The target is a helix-turn-helix transcriptional regulator from Spirochaetales, or possibly a single domain of it, and the binder was an antibody Fv.

Target sequence: MSYQKDFIANLKYYRSQKGYSQAKLAEACNCQPGTIGCIECGRQFPSFELLFKISDVLEINPADLFLRNASNSLFETRKIMQDEFVAYVENFVKEKF

Starting Fv: VH: EVQLVESGGGLVQPGGSLRLSCAASEFNLSFYAMSWVRQAPGKGLEWVSVIRVLGTAYYADSVKGRFTISRDNSKNTLYLQMNSLRAEDTGVYYCARTYRGFFEYWGQGTLVTVSS VL: DIQMTQSPSSLSASVGDRVTITCQASQDISNALNWYQQKPGKAPKLLIFDSSNLQTGVPSRFSASGSGTDFTFTISSLQPEDIATYYCHQVMGHPRTFGQGTRLEIK

Predicted complex (target, then binder):
């Protein structure tokens, strides 16, 4: 399974769990109404800026979107991976934005 | 193990102010959404505020304009500035590490009493 | 606002009993429902997240299920240390809201 497929599956799961339609999430992230749909159908990748906005709106860690079978991941493994990856991503975001 | 320790509660008159602190240990506070949740004596739990990782803050309608959530990442500490306090703000205030909206770990709470 | 209604408000049971608490949401919240235990004089503790997943360190006698609007929390064999108030908590809509709580006592 490719990383893009994992990303799409995780995005759909967390978006749906929080009751967001694709359009509603796009509005909350201040991007074009069709952007989330394009990402979820595999036609487009998010920018890092959009990735972090999505994660912030959904109140998840950006790493959650890249975990393989995130809904089935062991809690301890997810936590360790989240802590390390989030540190890198957070520092990058603070430096660029 | 994750630990959260609240402080700064006390007795205050209506219209007064308090600043609550929540010291975090065993995790980096800057990577998580953090919340305040309160409980009036003998009553249930009420969400008060959340600060998201990128710094956006949200508040319950009952405290908007009066309370401000903030954090100091260098001190690994969360704050709640409470102004214009009212009797209905009386209760135990918990800080909580927040993940996907739910409260993974809670502090022991600090009591705020608003009384004449 | 999404209202959460717990039943019963209080419950008395004997050690070893199966205890069931229900929580109903005023609208569909998918599986965005959590359960907390608050023992007397203590802070709340997360027991269950995403409707049915046990938090690390929570005993297996605790379980939960449900999706949409109707959710169930169960203690398969009540123990003395389970004296507490139990809260459901929805995290689909803003504001996040709790049920009113169910106070559990031992006969």
């Amino acid at each position: 399974m490719s990383y893009q497929k994992d990303f799409i599956a995780n995005l759909k799961y967390y978006r749906s769990q929080k009751g967001y339609s694709q359009a509603k999430l796009a509005e909350a992230c201040n991007c074009q109404p069709g952007t989330i749909g394009c990402i979820e159908c595999g036609r487009q990748f998010p920018s890092f800026e959009l990735l972090f906005k999505i994660s912030d709106v959904l109140e998840i860690n950006p790493a959650d979107l890249f975990l393989r079978n995130a809904s089935n991941s062991l809690f301890e493994t997810r936590k360790i991976m989240q802590d390390e990856f989030v540190a890198y991503v957070e520092n990058f975001v603070k430096e660029k934005f | 193990e994750v630990q959260l320790v609240e402080s700064g509660g006390g007795l205050v008159q209506p219209g007064g102010s308090l600043r609550l602190s929540c010291a975090a240990s065993e995790f980096n506070l800057s990577f998580y959404a953090m919340s305040w949740v309160r409980q009036a004596p003998g009553k249930g739990l009420e969400w008060v505020s959340v600060i998201r990782v990128l710094g956006t803050a949200y508040y319950a309608d009952s405290v908007k304009g009066r309370f401000t959530i903030s954090r100091d990442n260098s001190k690994n500490t969360l704050y709640l500035q409470m102004n214009s306090l009212r009797a209905e703000d009386t209760g135990v205030y918990y800080c909580a590490r927040t993940y996907r909206g739910f409260f993974e770990y809670w502090g022991q709470g600090t009591l705020v009493t608003v009384s004449s | 606002d999404i209202q959460m209604t717990q039943s019963p408000s209080s419950l008395s049971a004997s050690v070893g009993d199966r205890v069931t608490i229900t929580c109903q949401a005023s609208q569909d919240i998918s599986n965005a429902l959590n359960w907390y235990q608050q023992k007397p004089g203590k802070a709340p503790k997360l027991l269950i997240f995403d409707s049915s997943n046990l938090q690390t360190g929570v005993p297996s006698r605790f379980s939960a299920s449900g999706s949409g609007t109707d959710f169930t929390f169960t203690i398969s064999s009540l123990q003395p240390e389970d004296i507490a108030t139990y809260y459901c908590h929805q995290v689909m809509g803003h504001p996040r809201t709790f049920g009113q709580g169910t106070r559990l006592e031992i006969k």

The site spanned helical stretches around Gln17 and Lys18, from Phe52 to Leu58, and from Phe75 to Val86, along with the loop carrying Glu59 and Ile60 and the nearby Asp64. Binder residues are labelled VH or VL throughout, and unlabelled residues belong to the target. Numbering is sequential along each chain rather than by an antibody scheme. All structures, and all gains or losses in binding, were computed rather than measured. Each mutant was built on and compared with the baseline, the best design so far, initially the starting Fv.

The first mutant was VH F31M + VH L54P. VH Phe31, in CDR-H1, lay against Val86, Ala87 and Glu90, while VH Leu54, in CDR-H2, packed on Phe52 and Asp56 and hydrogen-bonded to Asp56 through its backbone. Computed binding went down, and no reliable pose emerged. Proline lacks a backbone NH, which may have cost the bond to Asp56.

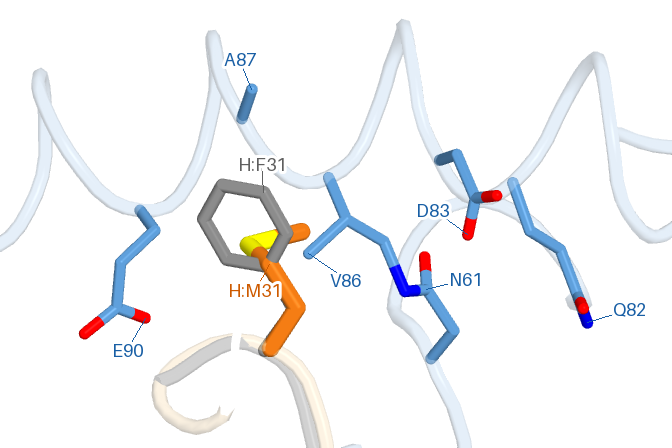
VH F31M, overlaid on the earlier pose near Val86, Ala87 and Glu90, with the old side chain gray, the new one orange and target residues blue. The close-ups each come from a single predicted structure, whose polar contacts are dashed; the description keeps to bonds found in a majority of the models.

VH F31T + VH R52F changed VH Phe31 again, along with a CDR-H2 arginine that formed a salt bridge with Glu59, bonded to the Asp56 backbone and packed on Asp56, Val57 and Glu59. The pair was predicted to destabilize the complex. Its placement was uncertain, but phenylalanine could supply neither the charge nor the side-chain hydrogen bond.

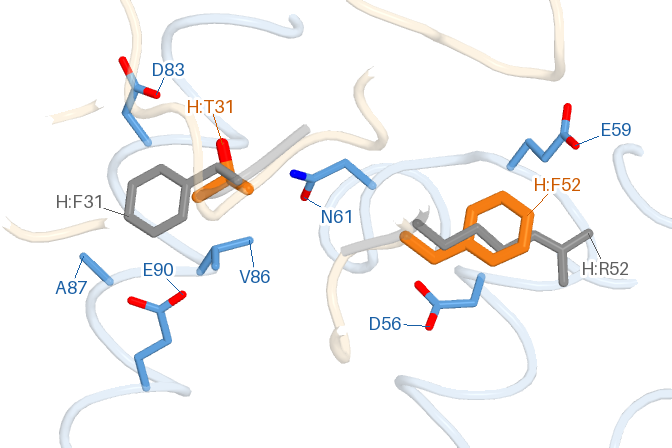
VH R52F and VH F31T with Asp56, Glu59, Val86 and Glu90.

In VH V53N + VH L54H, both original residues held Asp56 through their backbones. This mutant was expected to be a weaker binder and could not be placed with confidence. Such bonds depend on loop shape, which the polar replacements may have disturbed.

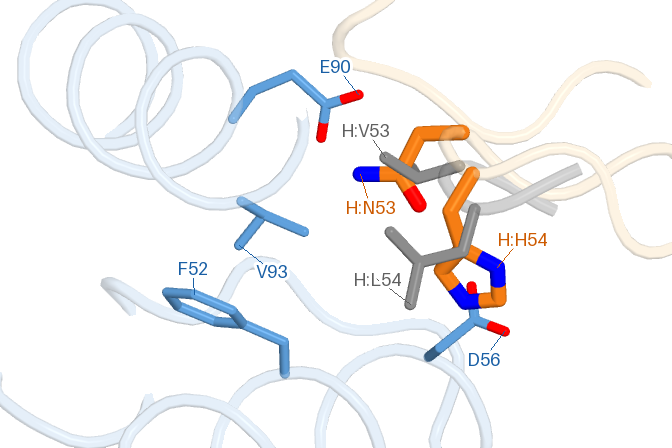
VH L54H and VH V53N, overlaid on the earlier pose near Phe52 and Asp56.

VH T56Y + VH Y99H replaced a CDR-H2 threonine that grazed Asp56 and a CDR-H3 tyrosine that hydrogen-bonded to Asp64 and Arg78. The combination was predicted to be damaging. Without a trustworthy pose, the loss could not be traced to either mutation.

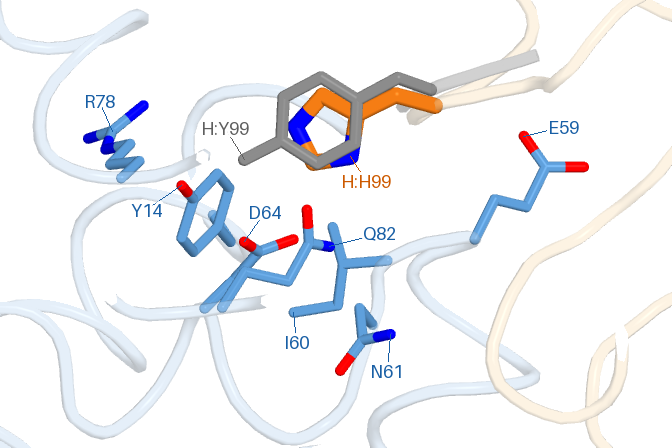
VH Y99H with Ile60, Asp64 and Arg78.

VH F31Y + VL H94G added a hydroxyl to the ring beside Val86, Ala87 and Glu90 and removed a CDR-L3 histidine that only brushed Glu59. Computed binding held roughly steady. VH Tyr31 packed on Glu90 alone and VL Gly94 made no lasting contact, suggesting that the histidine had contributed little.

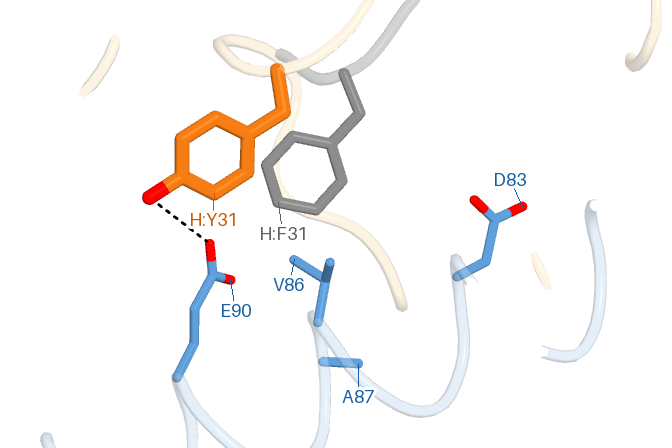
VH F31Y with Val86, Ala87 and Glu90.

Next, VH R52K + VL V91K altered the arginine paired with Glu59 and a CDR-L3 valine whose backbone bonded to Lys18. Predicted binding fell, with no dependable pose. Lysine keeps arginine's charge but lacks its flat, multi-donor head, and the new VL lysine may also have been repelled by Lys18.

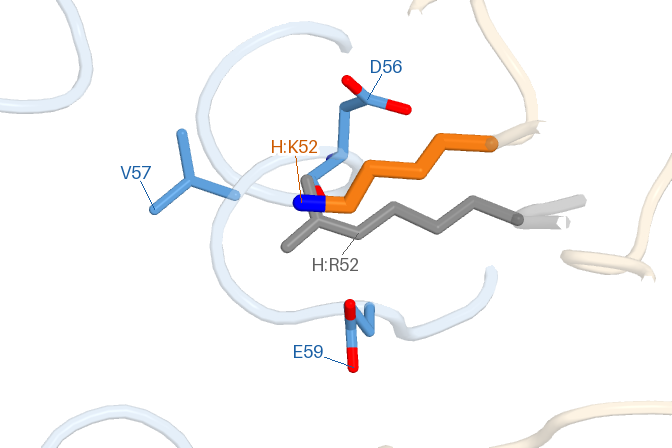
VH R52K with Asp56, Val57 and Glu59.

VH Y32F + VH V53G involved a CDR-H1 tyrosine bonded to Asp83 and the valine whose backbone met Asp56. A less stable complex was predicted, its arrangement unresolved. Losing the hydroxyl or loosening CDR-H2 with glycine could each have been responsible.

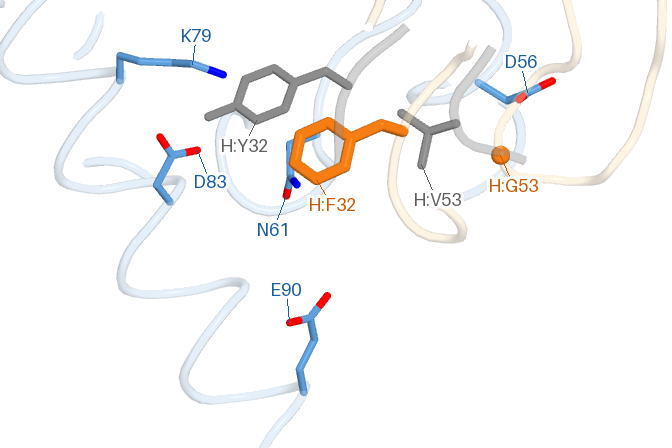
VH Y32F and VH V53G with Asp56 and Asp83.

VH R52V + VH G101K changed two partners of Glu59, the salt-bridging arginine and a CDR-H3 glycine that bonded to it through the backbone. The mutant was expected to bind more weakly. No convincing pose was found, though the lysine apparently could not stand in for the arginine.

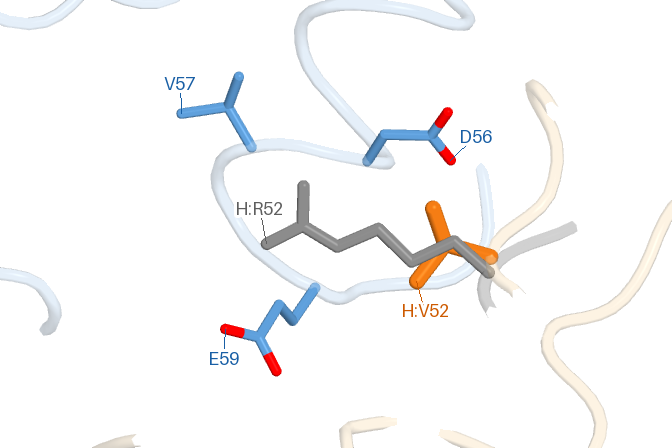
VH R52V with Asp56, Val57 and Glu59.

VH F31Y + VH Y99W enlarged the aromatic residue by Val86 and the one linking Asp64 and Arg78. This was predicted to be tolerated, without net gain. VH Trp99 kept a bond to Asp64 and packed on Tyr14, Ile60 and Arg78, but the backbone bonds from VH Arg100 and VL Val91 to Lys18 disappeared, and VL Asp50 traded Gln17 for Tyr13. Extra packing may have been offset by these shifts.

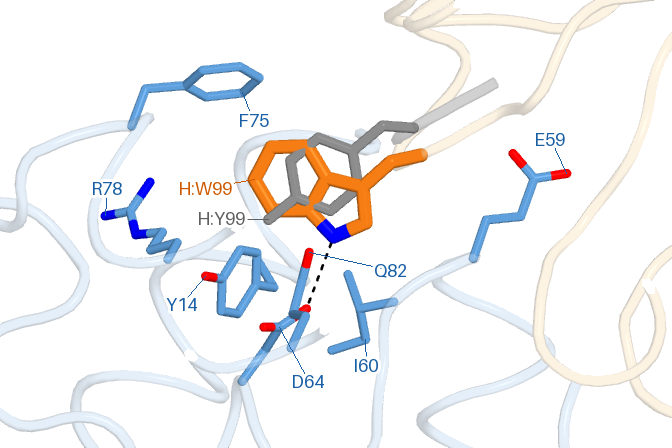
VH Y99W with Tyr14, Ile60, Asp64 and Arg78.

VH G101Y + VH Y105F replaced the glycine at Glu59 and a tyrosine at the fringe of Phe75 and Lys79. Computed binding dropped, and the pose was unreliable. A large ring may not have fitted where the backbone approached the target so closely.

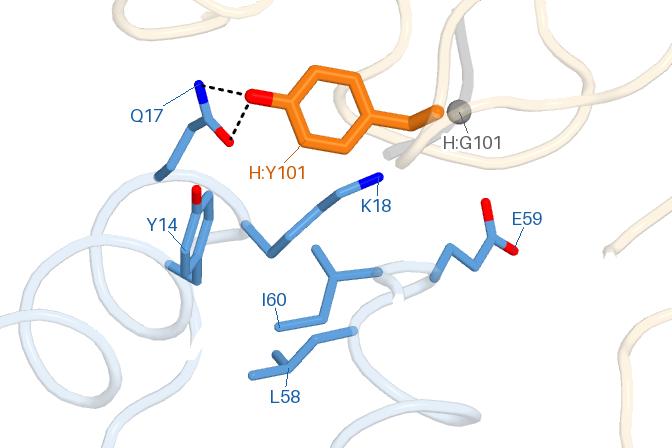
VH G101Y with Lys18, Glu59 and Ile60.

In VH R97Y + VH E104K, the original CDR-H3 arginine sat near the like-charged Lys79, and the glutamate made only glancing contact with Phe75. Predicted stability was about the same. VH Tyr97 bonded to Arg78, VH Lys104 found no steady partner, and Glu59 exchanged its bond to VH Gly101 for one to VL His94. Removing one positive charge while adding another near this basic helix may have balanced out.

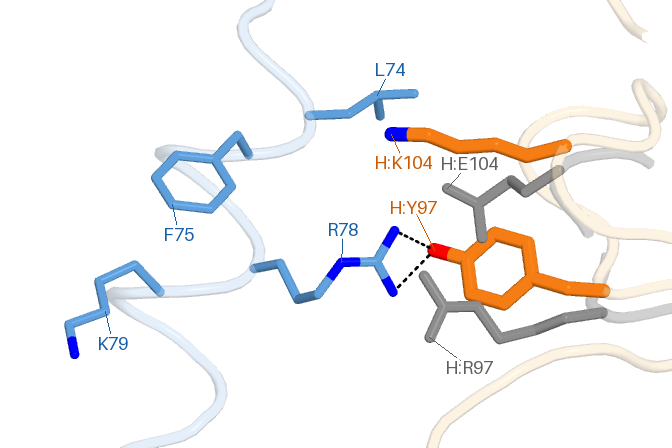
VH R97Y and VH E104K with Phe75, Arg78 and Lys79.

VH R52Q + VH G101S made milder substitutions at the arginine and glycine that held Glu59. These were predicted to destabilize the complex, and no firm pose resulted. Neutral glutamine cannot form a salt bridge, and even serine might have crowded the loop.

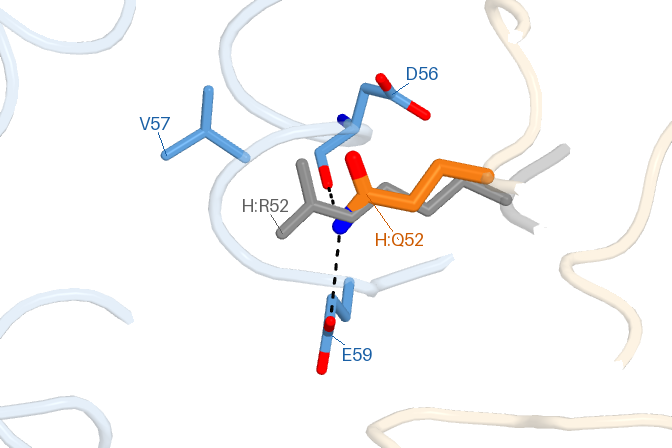
VH R52Q with Asp56, Val57 and Glu59.

Then came VH R100N + VL A32N. The CDR-H3 arginine packed on Tyr14 and Ile60 and made backbone bonds to Lys18 and Glu59, but lay near the positive Arg78. The CDR-L1 alanine scarcely reached Gln17. Computed binding went up sharply, and this mutant became the baseline. VH Asn100 kept the backbone bonds and added side-chain bonds to Gln17 and Lys18, while VL Asn32 packed on Gln17 and bonded to its backbone and to Lys18. Amides both donate and accept hydrogen bonds, which suits this polar helix end. That network and relief of the charge repulsion probably explained the gain, though neither mutation was tested alone.

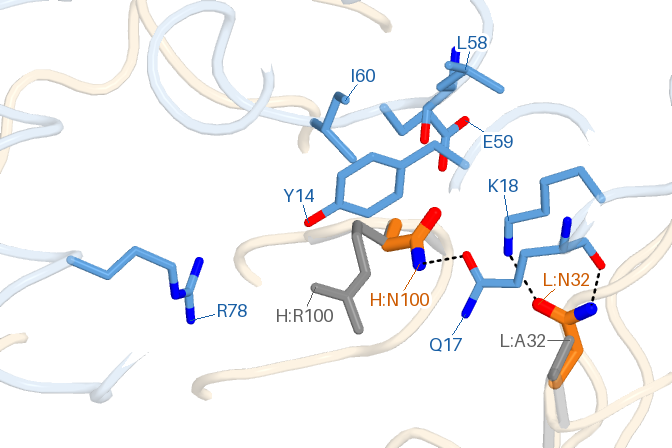
VH R100N and VL A32N with Gln17, Lys18, Glu59 and Arg78.

On this baseline, VH F31L + VH R52D replaced the ring against Val86 and Glu90 and the arginine that engaged Glu59 and the backbones of Asp56 and Val57. A far weaker binder was expected, with no credible pose. Aspartate beside Asp56 and Glu59 probably turned attraction into repulsion.

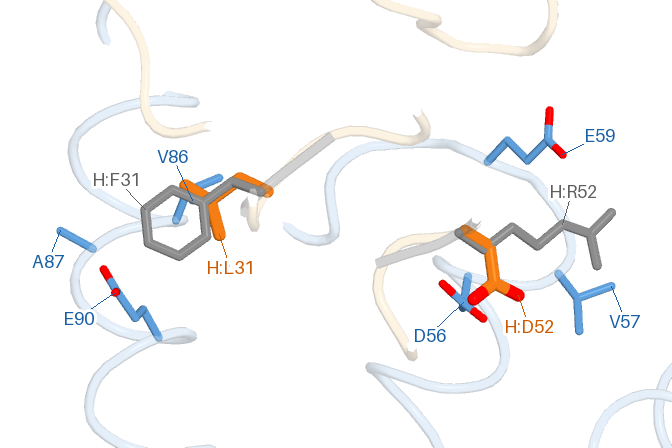
VH R52D and VH F31L, overlaid on the earlier pose near Asp56, Glu59 and Val86.

VH A33L + VL N32Q enlarged a CDR-H1 alanine resting on Glu59 and lengthened the asparagine bonded to Gln17 and Lys18. The pair was predicted to be severely damaging. VH Leu33 still touched Glu59 and VL Gln32 still bonded to Lys18, but the bond to the Gln17 backbone was gone. VH Asn100 lost its bond to Gln17 and its backbone bond to Lys18, and VL His94 replaced VH Gly101 as a partner of Glu59. Added bulk at either position may have pushed the network out of register.

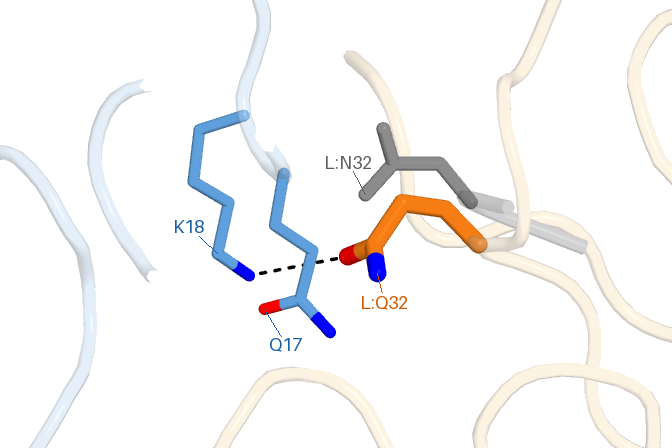
VL N32Q with Gln17 and Lys18.

VH Y99H + VH N100Q changed the tyrosine, now packed on Ile60 and bonded to Asp64, and the asparagine linking Gln17, Lys18 and Glu59. Computed binding fell steeply, and the Fv could not be positioned reliably. Glutamine's extra methylene may have carried the amide past its partners.

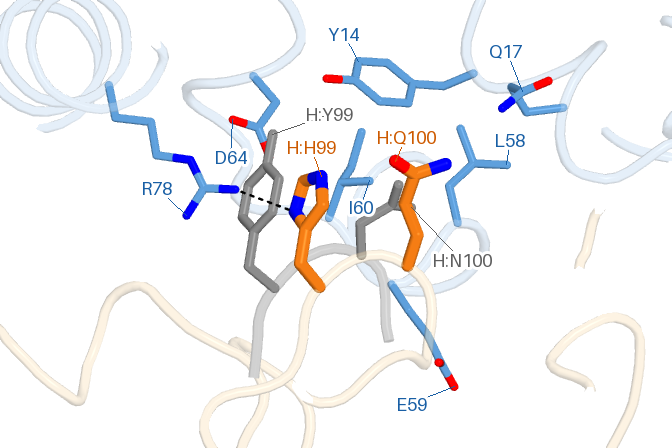
VH N100Q and VH Y99H with Gln17, Glu59, Ile60 and Asp64.

VH Y99H + VL V91S changed the same tyrosine at Ile60 and Asp64, together with the valine whose backbone held Lys18. This mutant was predicted to stabilize the complex and became the baseline. VH His99 gave up Asp64, packed on Ile60 and Arg78, and bonded to Arg78. VH Glu104 gained a salt bridge to Arg78, although the positive VH Arg97 also lay close by. VL Ser91 kept the backbone bond, and VL Arg96 was no longer near the like-charged Lys18. The smaller side chains may have allowed a closer fit. Since VH Y99H also appeared in two weaker mutants, its partner mutations likely mattered, and it could not be credited alone.

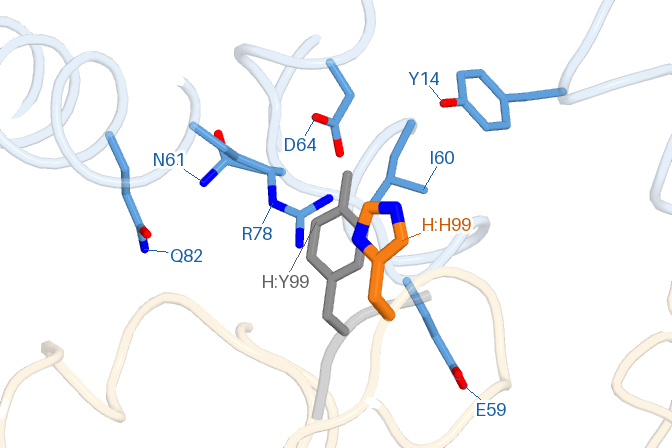
VH Y99H with Ile60, Asp64 and Arg78.

The best design thus carried VH Y99H + VH R100N + VL A32N + VL V91S. It was predicted to bind far better than the start, with moderate confidence in the modelled interface.

Final Fv: VH: EVQLVESGGGLVQPGGSLRLSCAASEFNLSFYAMSWVRQAPGKGLEWVSVIRVLGTAYYADSVKGRFTISRDNSKNTLYLQMNSLRAEDTGVYYCARTHNGFFEYWGQGTLVTVSS VL: DIQMTQSPSSLSASVGDRVTITCQASQDISNNLNWYQQKPGKAPKLLIFDSSNLQTGVPSRFSASGSGTDFTFTISSLQPEDIATYYCHQSMGHPRTFGQGTRLEIK

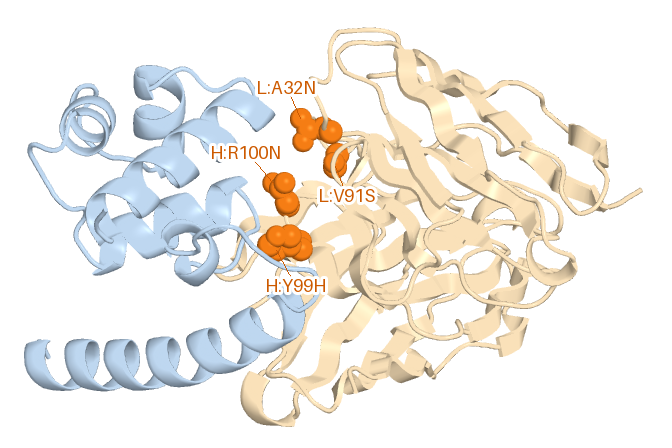
The final complex, with the target pale blue, the binder pale orange and side chains that differ from the start as orange spheres.

For this target, the predictions favor short, neutral amides at VH 100 and VL 32 to engage Gln17 and Lys18. At the acidic Asp56 and Glu59, they favor keeping VH Arg52, supported by VL Arg96 and by backbone bonds from VH Val53, VH Leu54 and VH Gly101. VH 99 accepted several aromatic side chains against Ile60 and Arg78, with histidine, accompanied by VL Ser91, faring best, while VH Glu104 supplied a countercharge to Arg78. At the edge near Val86, VH 31 accommodated phenylalanine or tyrosine. The predictions argue against replacing VH Arg52, adding a side chain at VH Gly101, reshaping CDR-H2 or lengthening either asparagine, although each of these warnings rests on paired mutations.